Researcher: The target is a single-stranded DNA-binding protein from Bacteroidales: MPSINKVILLGHVGKEPDIRYVDQGVCVAQVRLATNEPGYTLANGTQVPERTEWHNVIFWRKLAETVEKYVHTGDAIYVEGKIQSRSYDDKQGITRYITEIWAEDLKLFSSKKDTAPTNG

The starting nanobody, numbered sequentially along its chain, is: QVQLVESGGGLVQAGGSLRLSCAASGRISSSDNMGWFRQAPGKERESVAAILGRFGLTHYADSVKGRFTISRDNSKNTVYLQMNSLKPEDTAVYYCAASPDTRAIEVEDFDYWGQGTQVTVSS

Folding the sequences together gives this model.
């Protein structure tokens, strides 16, 4: 049975990416990416506030190296990837959930002199 | 509740081999990172090896590269550390650890810890 797991995000980087190298020089990067839904007013006058959704985006290999070189706090980036959710029990026995976006494509926008071609 | 139970420690002569096992129970996923850490008396706990859930990538401390091999059997929720060419400097309590963070490799990245198993390498 075929299925699709696809995530598309365009947002802003919330803090400096967390960069690590694992054995054999493989780069991995984590980006906290914010997406915003603007606020609005309902017909009855009710104000619905702006909402920000935070995403944990994980990049590997060449994409991670691009993040290391060119992606900084506040930058706008476009990401395609897949969602991966897991559960674990914390030290107090409470079930917690972690959701990651495993990136497959990255596009950069905001700086003309720092922009590099993306691998995708 | 996640539990990690190490076994396989013991006394061995320098140049010898040991194989450590860590059986995990509870909510452990094949996507979780697992690792081996060690602590010698009077020293801080240090990284030995990690196996990442994604891509099966491994990470080794420089002091053990080429001598130790980490591997995983997901069907048994078990991770192994094959320790060859052991040196007296390898003497320590060895701890198994697990983390849902796909990037976990260092001590501070791990959430679940075993009780440890003693490895003693005599000269």
């Amino acid at each position: 049975m075929p299925s699709i797991n696809k995530v598309i995000l365009l947002g802003h980087v919330g803090k400096e990416p967390d960069i690590r190298y694992v054995d054999q020089g493989v780069c991995v990067a984590q980006v906290r990416l914010a997406t915003n839904e603007p606020g609005y007013t309902l017909a009855n006058g009710t104000q619905v506030p702006e909402r920000t959704e935070w995403h944990n985006v994980i990049f590997w290999r060449k994409l991670a190296e691009t993040v290391e070189k060119y992606v900084h706090t506040g930058d706008a980036i476009y990401v395609e990837g897949k969602i991966q959710s897991r559960s674990y029990d914390d030290k107090q026995g409470i079930t917690r959930y972690i959701t990651e976006i495993w990136a497959e494509d990255l596009k950069l926008f905001s700086s003309k002199k720092d922009t590099a071609p993306t691998n995708g | 509740q996640v539990q990690l139970v190490e076994s396989g420690g013991g006394l061995v002569q320098a140049g010898g081999s040991l194989r450590l096992s860590c059986a995990a129970s509870g909510r452990i996923s094949s996507s979780d990172n697992m690792g081996w850490f060690r602590q010698a008396p009077g020293k801080e706990r240090e990284s030995v090896a990690a196996i990442l859930g994604r891509f099966g990538l491994t990470h080794y401390a420089d002091s053990v590269k080429g001598r130790f091999t980490i591997s995983r059997d997901n069907s048994k929720n078990t991770v192994y550390l094959q320790m060859n060419s052991l040196k007296p400097e390898d003497t320590a309590v060895y701890y198994c650890a697990a983390s849902p963070d796909t990037r976990a490799i260092e001590v501070e990245d791990f959430d679940y810890w075993g009780q440890g198993t003693q490895v003693t390498v005599s000269s």

Modeller: Nothing here is measured; all structures and effects on binding are computed predictions.

Researcher: The first variant combines F55Y and R103I. What do the original residues touch, and how does it fare?

Modeller: Phe55 in CDR2 rests against target Trp60. Arg103 in CDR3 lies over target Val28 and Ile58, forms a salt bridge with Asp18, and hydrogen-bonds to Gln30 and, through its backbone, to the like-charged Arg20. The pair gives a predicted loss, so the starting design remains the current lead. The variant cannot be placed reliably on the target, and neither substitution can be blamed alone.

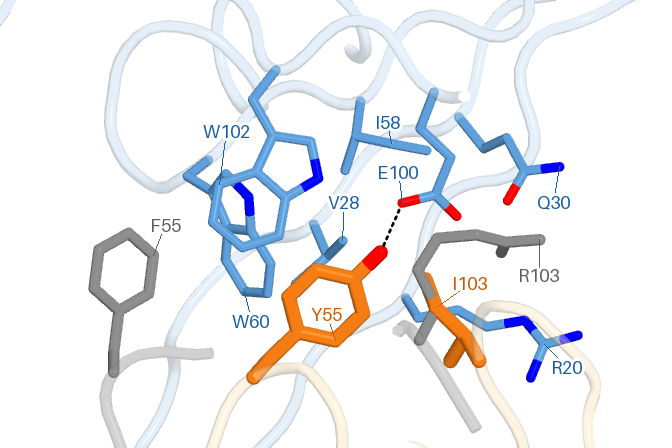
F55Y and R103I are shown near target Arg20, Val28 and Trp60, with old side chains gray, new ones orange and target residues blue. Only one of the repeated predictions is pictured each time, with dashes for its possible hydrogen bonds; some don't hold up in repeat predictions, and the text doesn't count them.

Researcher: What about I105T, in CDR3?

Modeller: Ile105 contacts target Val22. The variant is expected to be a weaker binder and is dropped. Its position on the target is uncertain, but a smaller, more polar threonine probably covers the valine less well.

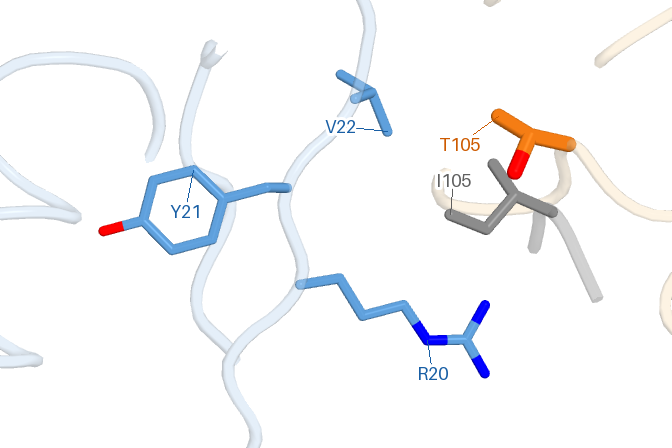
I105T is shown with target Arg20, Tyr21 and Val22.

Researcher: And Y112F, which removes a hydroxyl from CDR3?

Modeller: Tyr112 lies against target Tyr88 and Asp89 and hydrogen-bonds to the Asp89 backbone. Predicted binding is essentially unchanged, and the current lead stays. Phenylalanine keeps only the Tyr88 contact, which suggests that the hydrogen bond adds little.

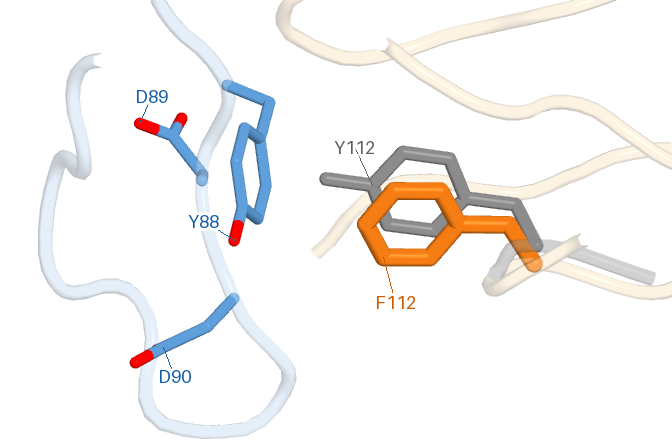
Y112F appears beside target Tyr88, Asp89 and Asp90.

Researcher: What does L57G do?

Modeller: Leu57 in CDR2 nestles against target Val22, Val26 and Trp60. The predicted loss is large, so leucine stays. No dependable binding arrangement emerges. Glycine probably leaves this hydrophobic patch uncovered and may also loosen the loop.

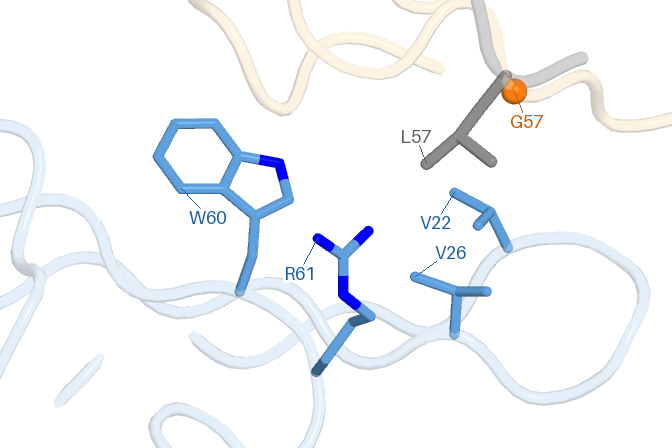
L57G is shown with target Val22, Val26 and Trp60.

Researcher: How does F55Q compare with the current lead?

Modeller: It replaces the CDR2 ring that meets target Trp60. The result is a predicted loss, and the variant is set aside. Its contacts are uncertain, but a polar amide is plausibly a poorer partner for tryptophan than an aromatic ring is.

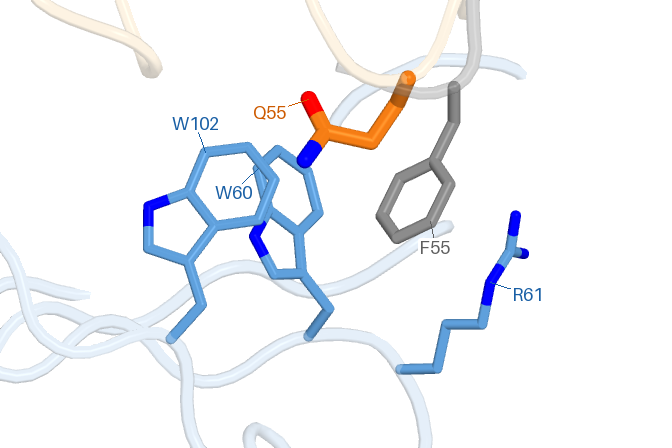
F55Q appears with target Trp60, Arg61 and Trp102.

Researcher: What happens with R103S?

Modeller: This removes the long side chain that reaches target Asp18, Val28, Gln30 and Ile58. The variant is expected to be a weaker binder and is not kept. It has no reliable placement, though serine may simply be too small to cover that stretch of strand surface.

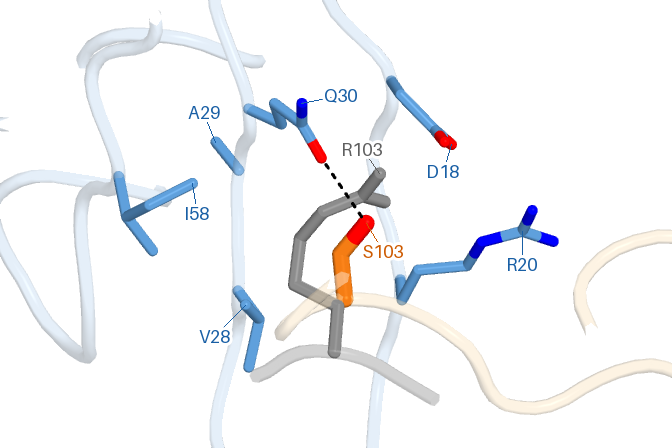
R103S is shown among target Asp18, Arg20, Val28, Gln30 and Ile58.

Researcher: And S31Y together with L52W?

Modeller: Ser31 in CDR1 touches target Arg86, while Leu52 in CDR2 contacts target Val22 and Trp60. A predicted loss leaves the current lead in place. The new contacts are unresolved. Either larger ring could crowd the interface, but their effects cannot be separated.

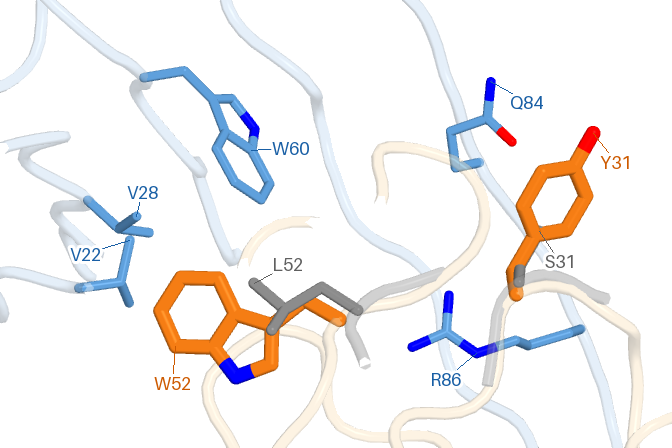
S31Y and L52W appear with target Val22, Trp60 and Arg86.

Researcher: What about R54I with R103I?

Modeller: Arg54 in CDR2 lies against target Trp60 and Trp102, and Arg103 has its network around target Asp18 and Gln30. This pair is expected to make a weaker binder and is discarded. Without a trustworthy model of the complex, the cause remains open.

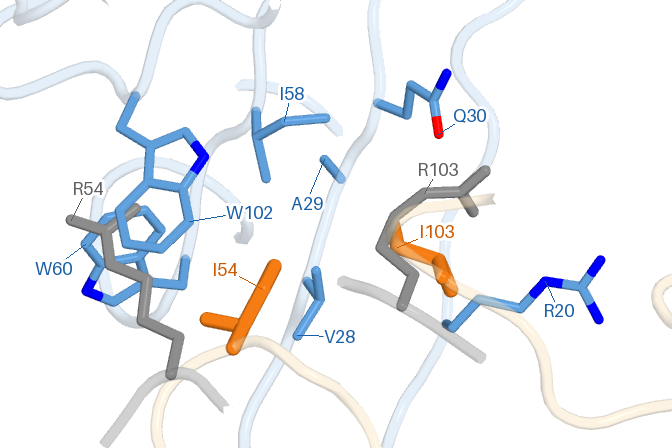
R54I and R103I are shown with target Val28, Gln30, Trp60 and Trp102.

Researcher: What about D32F with R103I?

Modeller: Asp32 in CDR1 forms a salt bridge with target Arg86, as Arg103 does with target Asp18. The outcome is a predicted gain, and both substitutions enter the current lead.

Both salt bridges go. Phe32 now meets target Tyr88, and Ile103 sits against target Arg20, Val28 and Gln30. Binder Leu52 and Arg54 lose contact with target Trp60, and Arg54 gains a hydrogen bond to target Gln84 while approaching the like-charged Arg86. Binder Arg27 adds contact with target Asp89, and binder Asp101 is no longer close to target Glu100.

New aromatic contact and less repulsion at target Arg20 and Glu100 may outweigh the lost bridges. Since R103I also occurs in two losing pairs, D32F is tempting to credit, but no variant isolates it.

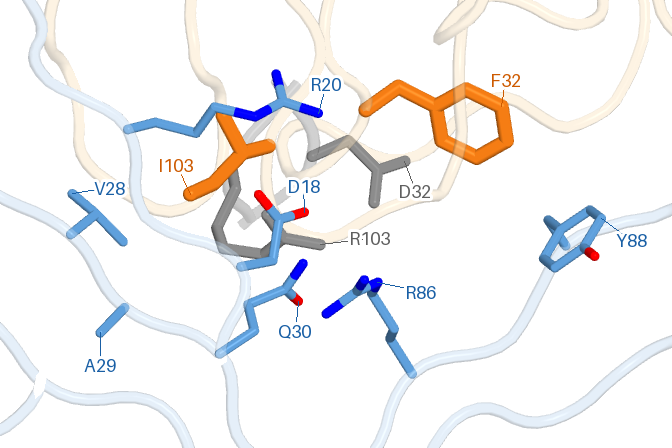
D32F and R103I appear with target Arg20, Val28, Gln30, Arg86 and Tyr88.

Researcher: From there, what do S31R and D109F do?

Modeller: Ser31 only grazes target Arg86, while Asp109 in CDR3 forms a salt bridge with target Arg20. Together the substitutions bring a large predicted loss and are rejected. The variant's placement is unreliable. Adding positive charge near one target arginine and removing the acidic partner of another could each contribute.

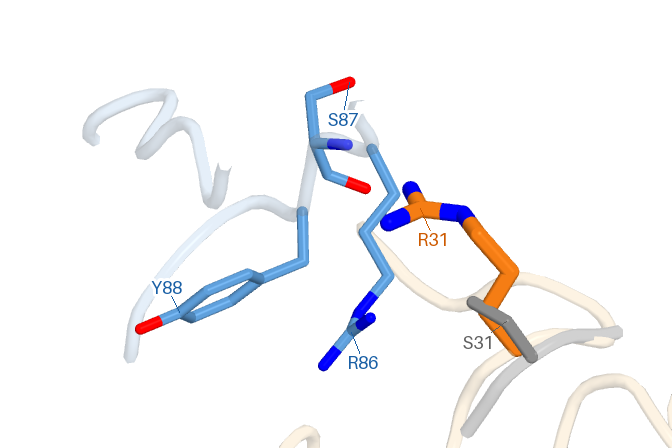
S31R is shown near target Arg86, Ser87 and Tyr88, with the variant laid onto the earlier design's pose.

Researcher: How does D101N fare?

Modeller: Asp101 in CDR3 makes only slight contact with target Arg86. The variant is expected to be a stronger binder and becomes the current lead. Asn101 merely brushes target Gln30, but binder Arg27 gains a hydrogen bond to target Ser87, and binder Ile105 gains contact with target Val22. Removing the charge may help the loop settle, although the asparagine's own contacts do not explain the result.

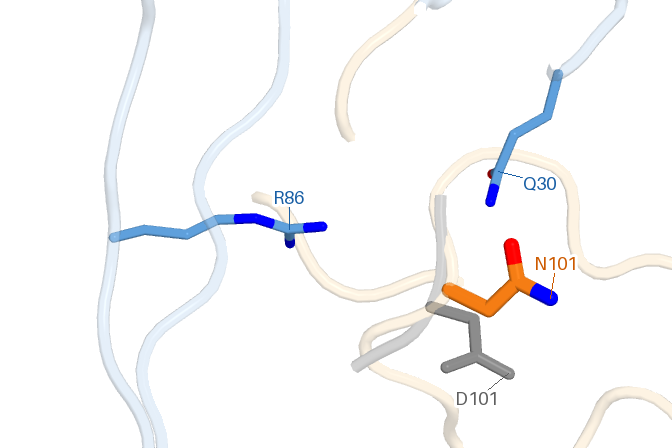
D101N appears with target Gln30 and Arg86.

Researcher: What does I105T do in this background?

Modeller: Ile105 now rests against both target Arg20 and Val22. Threonine again gives a predicted loss, so isoleucine stays. Thr105 scarcely reaches either residue. Binder Thr102 also loses contact with target Trp102, and binder Ile103 with target Asp18 and Gln30. Hydrophobic bulk here seems to help seat the neighbouring part of CDR3.

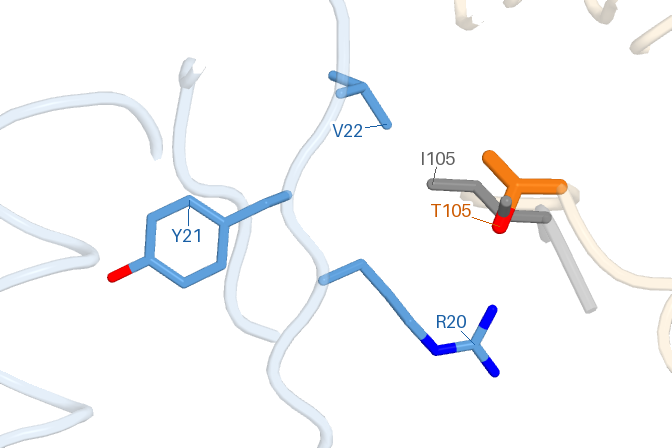
I105T is shown beside target Arg20, Tyr21 and Val22.

Researcher: And R54P?

Modeller: In the current lead, Arg54 hydrogen-bonds to target Gln84, forms a salt bridge with Glu100, and lies against Trp102 and the like-charged Arg86. The variant is expected to be a weaker binder and is not carried forward. Proline keeps only the Trp102 contact. Binder Phe55 also loses target Val28 and Ile58, and binder Thr102 loses target Trp102. The missing polar interactions probably matter, and proline may distort CDR2 as well.

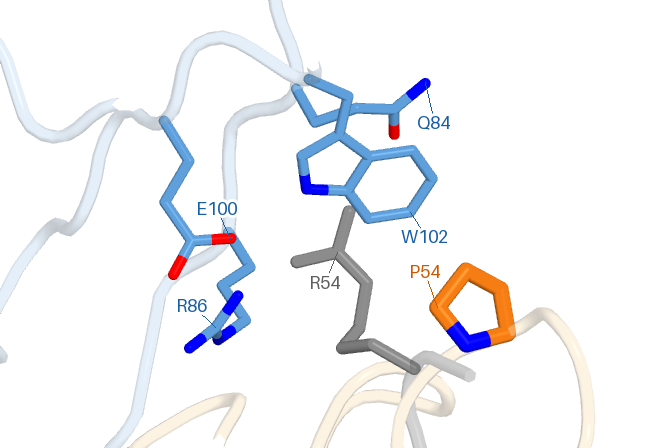
R54P appears with target Gln84, Arg86, Glu100 and Trp102.

Researcher: What about its neighbour, G53V?

Modeller: Gly53 in CDR2 has no consistent contact with the target. The substitution brings a predicted gain and joins the current lead. Valine has no consistent contact either. Binder His59 gains a hydrogen bond to the backbone of target Asp23, while hydrogen bonds from binder Arg27, Tyr60 and Tyr112 to target Ser87, Asp23 and Asp89, respectively, disappear. These changes offer no clear explanation, though valine might restrict the loop to a useful shape.

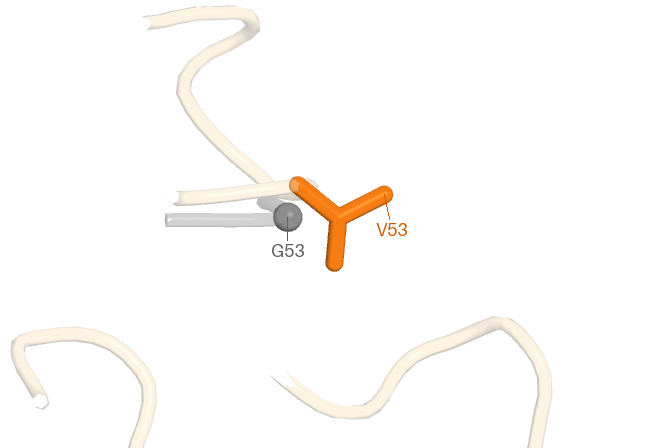
G53V is shown with no target residue close enough to be drawn.

Researcher: What happens with F55G?

Modeller: Phe55 now sits among target Val28, Ile58, Trp60 and Trp102. Removing its ring causes a large predicted loss, so phenylalanine is retained. Gly55 makes no lasting contact, and binder Arg54 loses its interactions with target Gln84 and Arg86. New contacts from binder Gln1 to target Lys91 and from binder Ser31 to target Arg86 apparently cannot compensate. The ring probably anchors CDR2 in this hydrophobic patch.

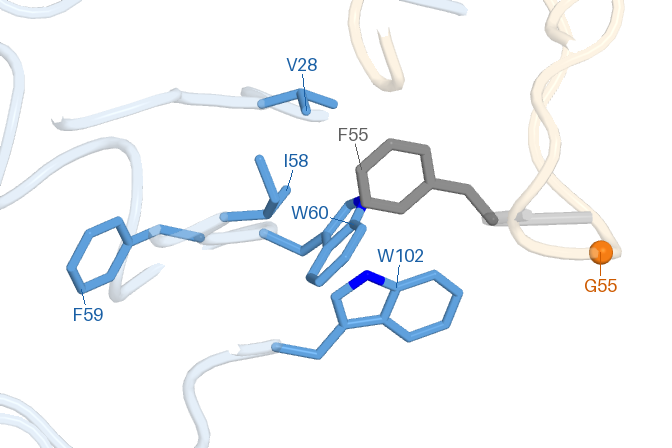
F55G appears among target Val28, Ile58, Trp60 and Trp102.

Researcher: And P100L?

Modeller: Pro100 in CDR3 touches target Tyr88, and its backbone hydrogen-bonds to target Arg86. The variant is expected to be a weaker binder, so proline stays. Leucine keeps both interactions and adds target Ile98, so the contacts do not account for the outcome. Proline's rigidity may help shape the loop.

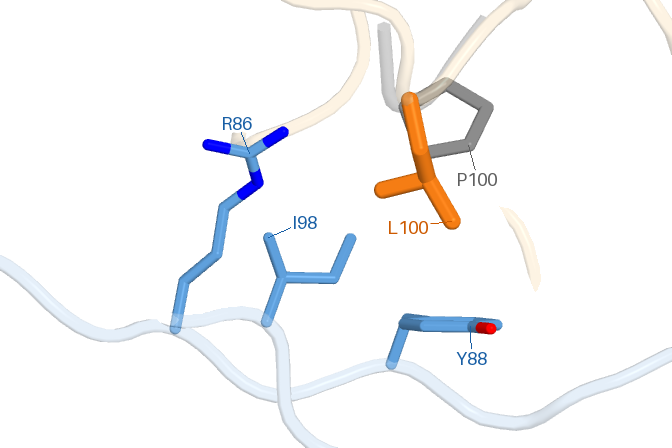
P100L is shown with target Arg86, Tyr88 and Ile98.

Researcher: Which design is best overall?

Modeller: The one carrying D32F, G53V, D101N and R103I. It has a confidently modelled interface and is expected to be a much stronger binder than the starting design. Its sequence is: QVQLVESGGGLVQAGGSLRLSCAASGRISSSFNMGWFRQAPGKERESVAAILVRFGLTHYADSVKGRFTISRDNSKNTVYLQMNSLKPEDTAVYYCAASPNTIAIEVEDFDYWGQGTQVTVSS

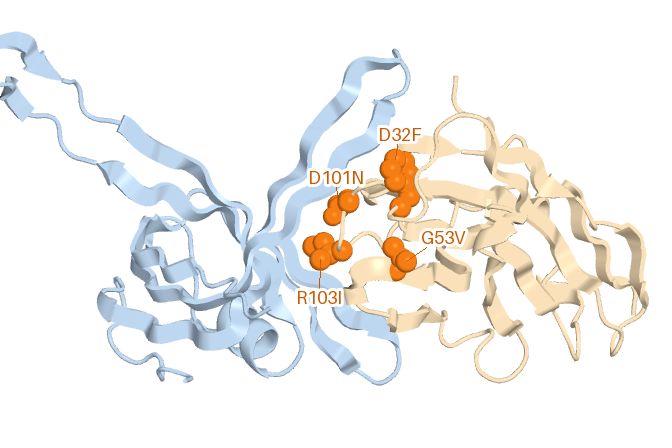
The whole final complex is shown with the target pale blue, the binder pale orange, and the side chains of D32F, G53V, D101N and R103I as orange spheres.

Researcher: What does this target want from a binder?

Modeller: The predictions favor hydrophobic cover over its strands. That means an aromatic ring at binder position 55 against target Trp60 and Trp102, leucine at 57 over target Val22, Val26 and Trp60, and isoleucine at 105 beside target Val22. Binder Phe32 against target Tyr88 and binder Ile103 over target Val28 are favored as a pair.

Around these, the favored design matches charges, with binder Arg54 at target Glu100 and binder Asp109 at target Arg20, though the latter's contribution is not isolated. Valine at binder position 53, proline at 100 and a neutral asparagine at 101 are also preferred, possibly for loop shape.

In the binder, the predictions argue most strongly against glycine at 55 or 57 and the combination of S31R with D109F. They also disfavor glutamine at 55, serine at 103, threonine at 105, proline at 54, leucine at 100, and bulky rings at 31 and 52 together.